Biochemist: The target is a DUF5858 domain-containing protein from Sulfolobaceae.

Target sequence: MSELEVSLRKMKSKGDKESVLQFLREIMKLIPPSDDFGISLSKKGVHEYVLDRNGVVVISLSEDEFLPFFSANHKRIELDKIPDDVLRDIKVNWKNILDQLRDYALEYSKLDKKYLKVADEINGVLFENL

Starting minibinder: SALREALTALAARLGEQIDTLTTAEEYEAMRGIIKDALVWAKERANLRFFAQMVDVLEHFNAAQAEFMEEERRRSGGGGQ

The two are predicted to dock like this:
Amino acid sequence: MSELEVSLRKMKSKGDKESVLQFLREIMKLIPPSDDFGISLSKKGVHEYVLDRNGVVVISLSEDEFLPFFSANHKRIELDKIPDDVLRDIKVNWKNILDQLRDYALEYSKLDKKYLKVADEINGVLFENL
Amino acid sequence: SALREALTALAARLGEQIDTLTTAEEYEAMRGIIKDALVWAKERANLRFFAQMVDVLEHFNAAQAEFMEEERRRSGGGGQ
Repeated sequence: MSELEVSLRKMKSKGDKESVLQFLREIMKLIPPSDDFGISLSKKGVHEYVLDRNGVVVISLSEDEFLPFFSANHKRIELDKIPDDVLRDIKVNWKNILDQLRDYALEYSKLDKKYLKVADEINGVLFENL
Repeated sequence: SALREALTALAARLGEQIDTLTTAEEYEAMRGIIKDALVWAKERANLRFFAQMVDVLEHFNAAQAEFMEEERRRSGGGGQ
């Protein structure tokens, strides 16, 4: 059983903050080395929580209907600062999170074939944990 | 990658075009383009392009503010 699958099963059974963060850390180990890809963890209004190799970035985009401007921002946050409602989204949406990681691993395998094995590992986890 | 290079070139071109805007209509059109690019990047979790377009937006907001102040002065002094 892979470390990714162990962390998934622990998150599903315990569901506490630390088990969710460990699941995210196992995913981070598998993310290919690229800075133009992120895994969407949760969308909360104008905020989106995105995982990359270095942790979580919060991106936001808002528009004032009555003022001649809109704002956008991106901010890296510490893993222990992830809001509880985002942690809940990660637990509910783990399959979609793994689908995104697998798809990126497959695309990146065109540059580094070892990521075919990463995609196969993720597919195995998805099948065994329906 | 080819997509990464294209998106970076787009952000750079938009940044250059901001300095050529002269009419309210041109500023409004550019605002729409920047918004669409940010929406696109956010929906795809493309962090690097999103960050590049945040820089473009900051440049645009500064240029628009200057333009609006110039238009205010041209339409007549409100402090007279």

Structural biologist: Every structure and outcome here is computed, with a prediction model judging each interface and no laboratory measurement behind it.

Biochemist: The first variant changes A to P at position 45, in the binder's loop between helices 2 and 3. The alanine touches target G38 and V50 and makes a backbone hydrogen bond with G38. What happens?

Structural biologist: The swap is predicted to strengthen binding, and this becomes the current lead. P45 keeps both neighbors but loses the hydrogen bond, and binder M68 slips off target P68. The contacts don't explain the gain, though proline may stiffen the loop in a useful shape.

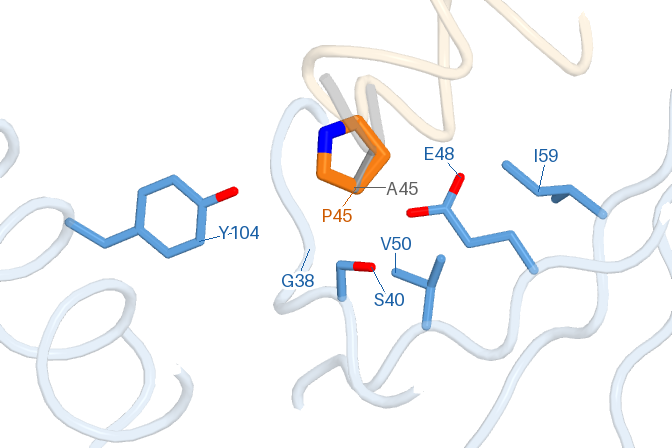
A to P at position 45 near target G38 and V50, with the old side chain gray, the new one orange and target residues blue. Here and below, any dashes link polar atoms that lie close in one sampled model; the description keeps to bonds found in a majority of the models.

Biochemist: What about K to F at position 35, in helix 2? The lysine lies against target F70 and forms a salt bridge with E63.

Structural biologist: Predicted affinity holds steady, so the lead stays. The ring touches both residues and reaches target L61 too. Added hydrophobic contact probably offsets the lost salt bridge.

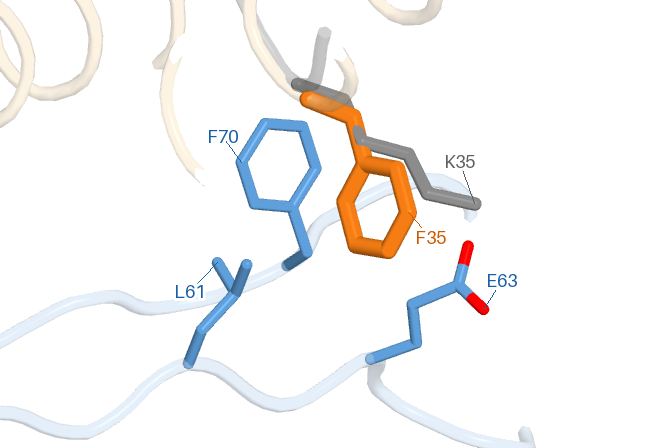
K to F at position 35, beside target L61, E63 and F70.

Biochemist: In helix 3, take V to F at position 54 with L to Q at position 57. The valine meets target A72 and H74, and the leucine covers F70, S71 and A72.

Structural biologist: Predicted affinity falls sharply. F54 adds target N73, while Q57 leaves S71 and hydrogen-bonds to the A72 backbone. Binder A51 loses target H74. The ring may crowd this strand, or glutamine may be too polar for it; the pair can't tell us which.

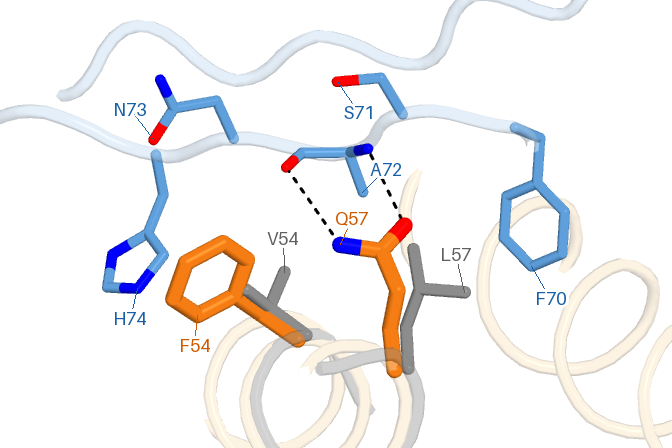
V to F at position 54 and L to Q at position 57, along target F70 through H74.

Biochemist: Suppose we combine K to E at position 42 and L to Q at position 47. The lysine pairs with target E48 and touches I59. The leucine sits among target V50, D52, V57 and I59.

Structural biologist: That is predicted to weaken binding greatly, and the binder docks differently. E42 now meets target V46 and H47, and Q47 meets K43. Putting an acid opposite E48 and an amide in a mostly hydrophobic patch could each undermine the original pose.

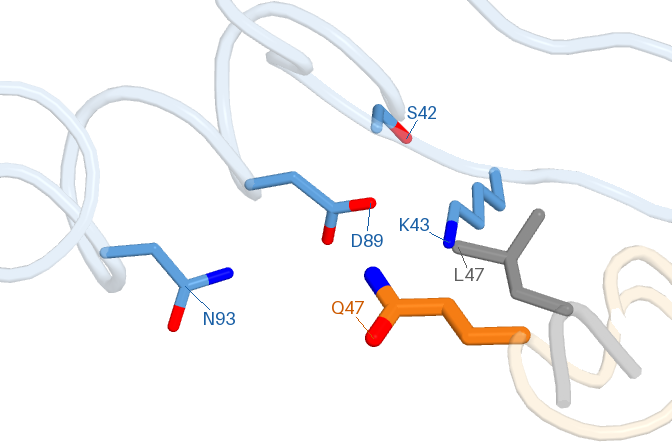
L to Q at position 47 near target S42, K43, D89 and N93, with the lead overlaid on the variant's pose.

Biochemist: And P to I at position 45 plus F to W at position 50? The proline rests on target G38 and V50, and the phenylalanine on I59, A72 and H74.

Structural biologist: Predicted affinity is about the same, so neither is kept. I45 restores the backbone bond to target G38 and adds S40. W50 adds target S60 and N73 and hydrogen-bonds to H74. However, binder L38 loses target L61 and binder A51 loses H74, so gains and losses may cancel.

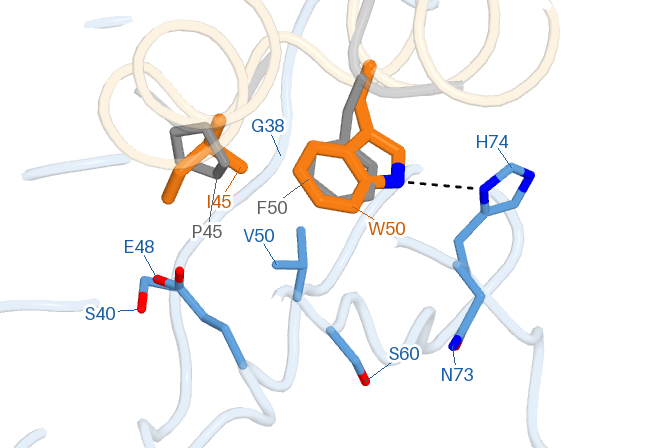
P to I at position 45 and F to W at position 50, near target G38, S40, V50, S60, N73 and H74.

Biochemist: Next comes K to E at position 35 with N to Y at position 46. The lysine has its salt bridge to target E63, and the loop asparagine touches target D36.

Structural biologist: There is a large fall in predicted affinity. E35 keeps only target F70, and Y46 hardly reaches target D36. Since phenylalanine shows the salt bridge is dispensable, repulsion from E63 is a likelier cause than its loss, though the tyrosine may contribute.

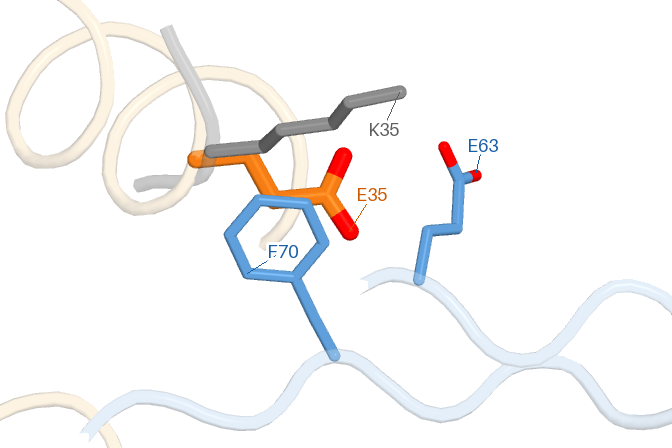
K to E at position 35, beside target E63 and F70.

Biochemist: How does A to K at position 63 fare? That helix 3 alanine has no stable contact with the target.

Structural biologist: It leaves predicted binding essentially unchanged and isn't kept. Nearby, binder Q64 picks up target F69, but the lysine finds no partner, which probably explains the indifference.

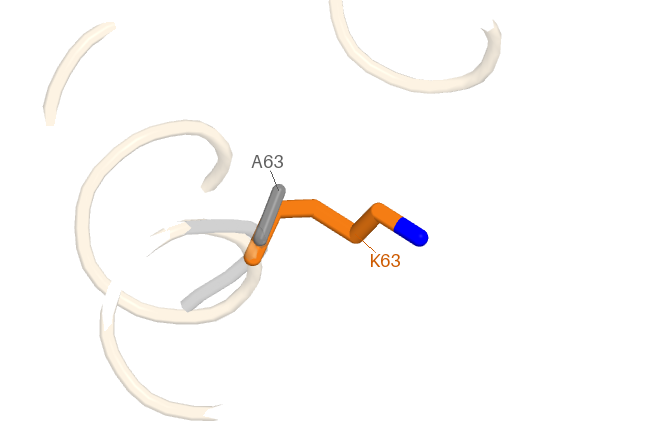
A to K at position 63, with no target residue near enough to draw.

Biochemist: Consider R to Y at position 31 and K to R at position 42, both in helix 2. R31 lies on target P68 and F70 and hydrogen-bonds to the P68 backbone. K42 pairs with target E48.

Structural biologist: Together they are predicted to weaken binding. Y31 keeps target F70 and bonds to E63 but abandons P68. R42 touches target I59 and L61 without the E48 salt bridge, despite retaining the charge. Either loss could matter, and a new salt bridge from binder E43 to target K43 apparently doesn't compensate.

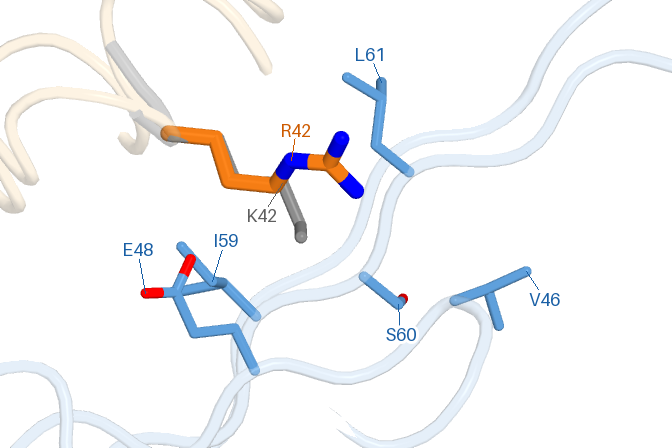
K to R at position 42, near target E48, I59 and L61.

Biochemist: What of R to Y at position 44 with L to I at position 57? The arginine just grazes target Y104, while the leucine spans F70 through A72.

Structural biologist: Predicted affinity falls. Y44 makes no lasting contact, and I57 holds only target F70. Isoleucine branches closer to the backbone and may fit this strand less well, although the swaps aren't separated.

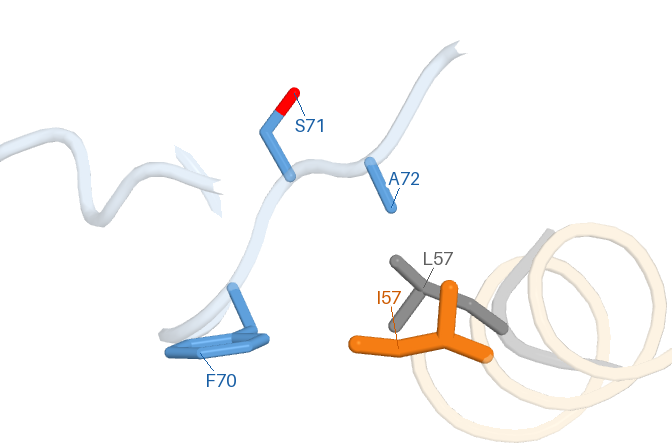
L to I at position 57, beside target F70, S71 and A72.

Biochemist: Now Q to L at position 64, in helix 3, where the glutamine only brushes target P68.

Structural biologist: This is predicted to weaken binding severely. The model no longer places the binder with confidence, so there are no reliable contacts to explain why.

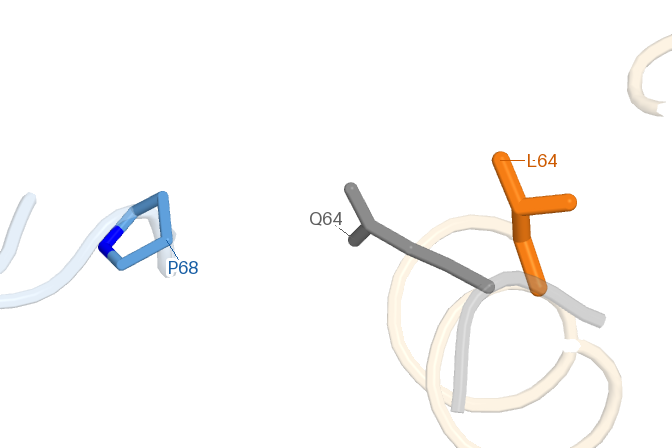
Q to L at position 64 near target P68, with the variant overlaid on the lead's pose.

Biochemist: And D to A at position 36 of the binder? This helix 2 aspartate makes no consistent target contact.

Structural biologist: Predicted affinity hardly moves, and the lead stands. Alanine makes none either, suggesting the interface doesn't need that charge.

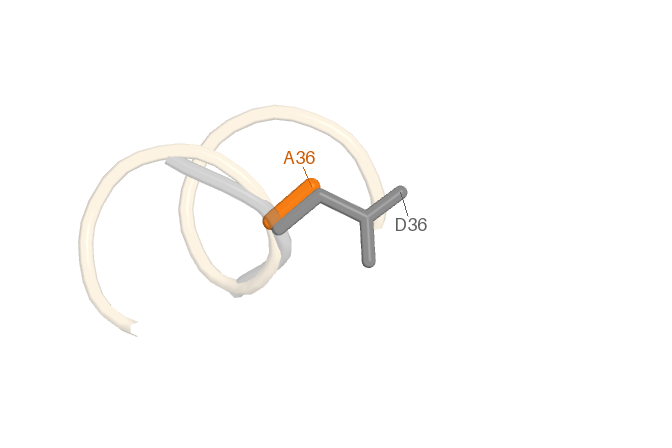
D to A at binder position 36, with no target residue close enough to show.

Biochemist: Another variant pairs K to Y at position 35 with A to Q at position 51. The lysine contacts target E63 and F70, and the alanine touches H74.

Structural biologist: Predicted binding stays level, so both are dropped. Y35 keeps the lysine's neighbors, adds target L61 and hydrogen-bonds to E63, while Q51 stays on H74. Binder P45, F50 and L57 each shed some contact, perhaps cancelling any benefit.

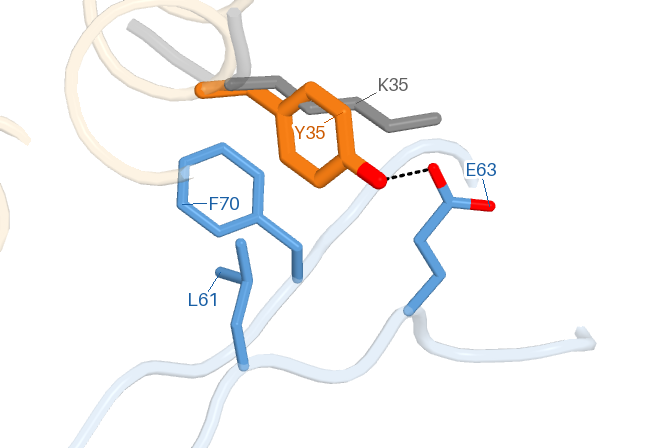
K to Y at position 35, beside target L61, E63 and F70.

Biochemist: What does I to V at position 34 do? The isoleucine, in helix 2, leans on target F70.

Structural biologist: It makes no real difference to predicted affinity and isn't adopted. Valine still reaches F70, so the extra carbon seems unnecessary.

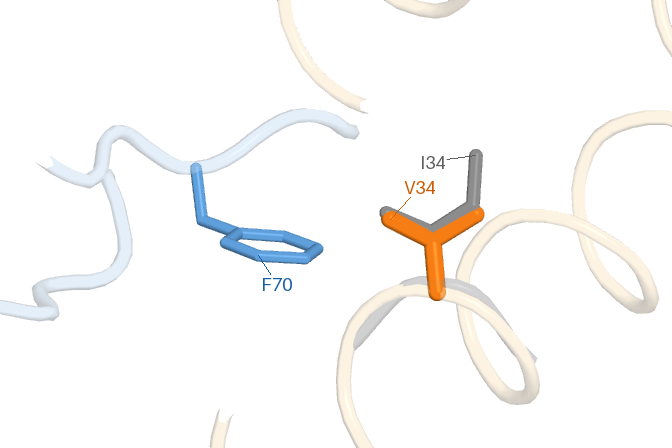
I to V at position 34, next to target F70.

Biochemist: Take P to I at position 45 again, with L to M at position 57. The proline touches target G38 and V50, and the leucine F70 through A72.

Structural biologist: The pair is predicted to weaken binding. I45 again bonds to the target G38 backbone, and M57 keeps leucine's partners, but binder L47 loses target V57. Because I45 was tolerated alongside W50, I suspect the more flexible methionine, though tryptophan could have masked a cost at 45.

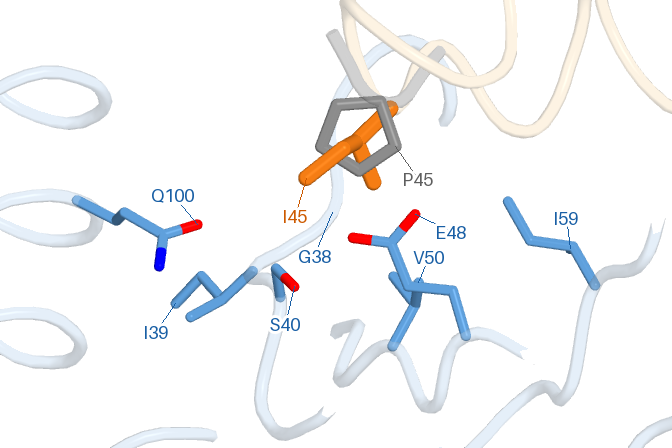
P to I at position 45, near target G38, S40 and V50.

Biochemist: What about K to F at position 35 together with Q to L at position 64? The lysine sits on target E63 and F70, and the glutamine skims P68.

Structural biologist: Predicted affinity rises, and this is now the current lead, with P45 retained. F35 covers target L61, E63 and F70, and L64 lies on P68 and F69. Binder N61 and A65 also reach target F69, and N61 hydrogen-bonds to the F70 backbone. Alone, the first swap was neutral and the second very damaging, so the gain belongs to the combination. Perhaps F35 steadies a pose in which helix 3 can settle onto this hydrophobic loop.

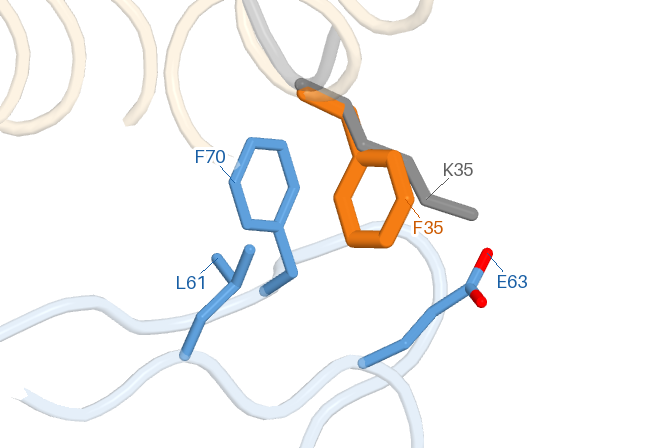
K to F at position 35, alongside target L61, E63 and F70.

Biochemist: From that lead, try V to H at position 39 and F to L at position 50. The valine touches target L61, and the phenylalanine I59, A72 and H74.

Structural biologist: Predicted affinity falls steeply. H39 still meets target L61, but L50 loses A72, and binder L47 loses target V57. Leucine may underfill the space an aromatic ring occupies, or histidine may be too polar against L61.

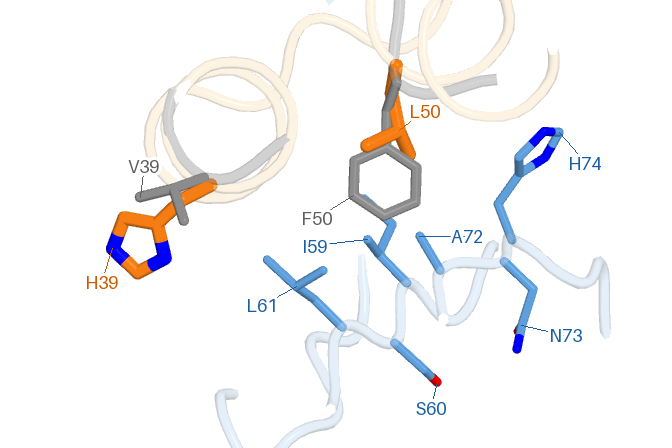
V to H at position 39 and F to L at position 50, near target I59, L61, A72 and H74.

Biochemist: And Q to E at position 17 with F to Y at position 35? The helix 1 glutamine has no steady partner, and the phenylalanine contacts target L61, E63 and F70.

Structural biologist: Predicted binding is little changed, so the lead remains. E17 stays free of the target, and Y35 keeps L61 and F70 but lets go of E63. Either ring seems to serve.

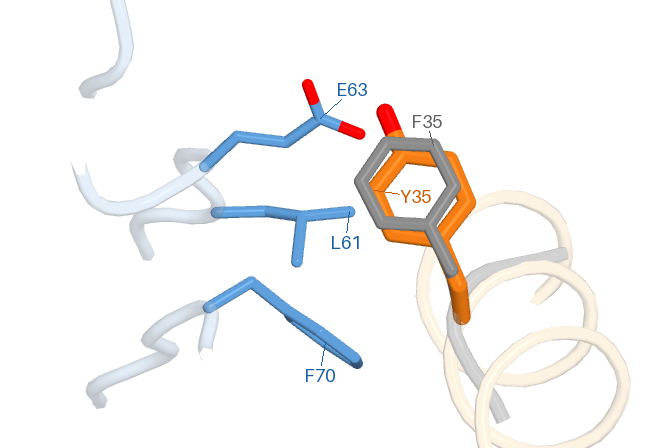
F to Y at position 35, beside target L61, E63 and F70.

Biochemist: Which design comes out best overall?

Structural biologist: The one carrying F35, P45 and L64. Its predicted affinity is far above the starting design's, and its interface is modelled with confidence.

Final sequence: SALREALTALAARLGEQIDTLTTAEEYEAMRGIIFDALVWAKERPNLRFFAQMVDVLEHFNAALAEFMEEERRRSGGGGQ

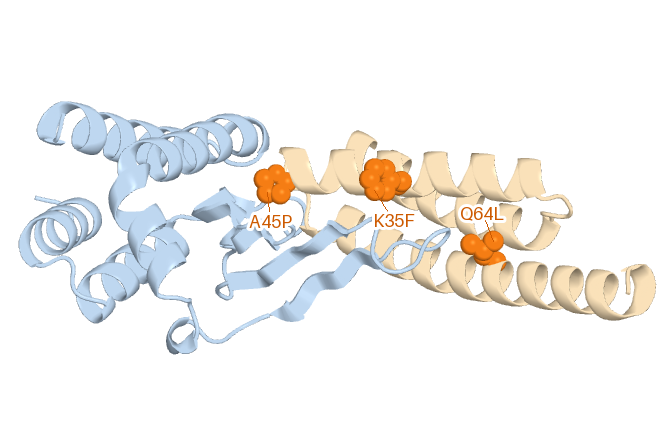
The final complex, with the target pale blue, the binder pale orange and the side chains changed from the start as orange spheres.

Biochemist: So what does this target want from a binder?

Structural biologist: The predictions favor hydrophobic cover over its strands and the P68 to F70 loop. On the binder, that means L47 against target V50, V57 and I59, an aromatic at 50 by target A72 and H74, and L38, V39, V54 and L57 alongside. They also favor proline at 45, and leucine at 64 when paired with an aromatic at 35.

Around that core, the best model has binder K42 pairing with target E48, binder R4 and R48 with target D35 and D36, and binder R31 bonding to the target P68 backbone.

The predictions argue against acids at binder positions 35 and 42, polar replacements in the core, a smaller residue at 50, and replacing L57, although those warnings all come from paired swaps. Leucine at 64 fares badly on its own, and swaps at positions that miss the target offer no predicted gain.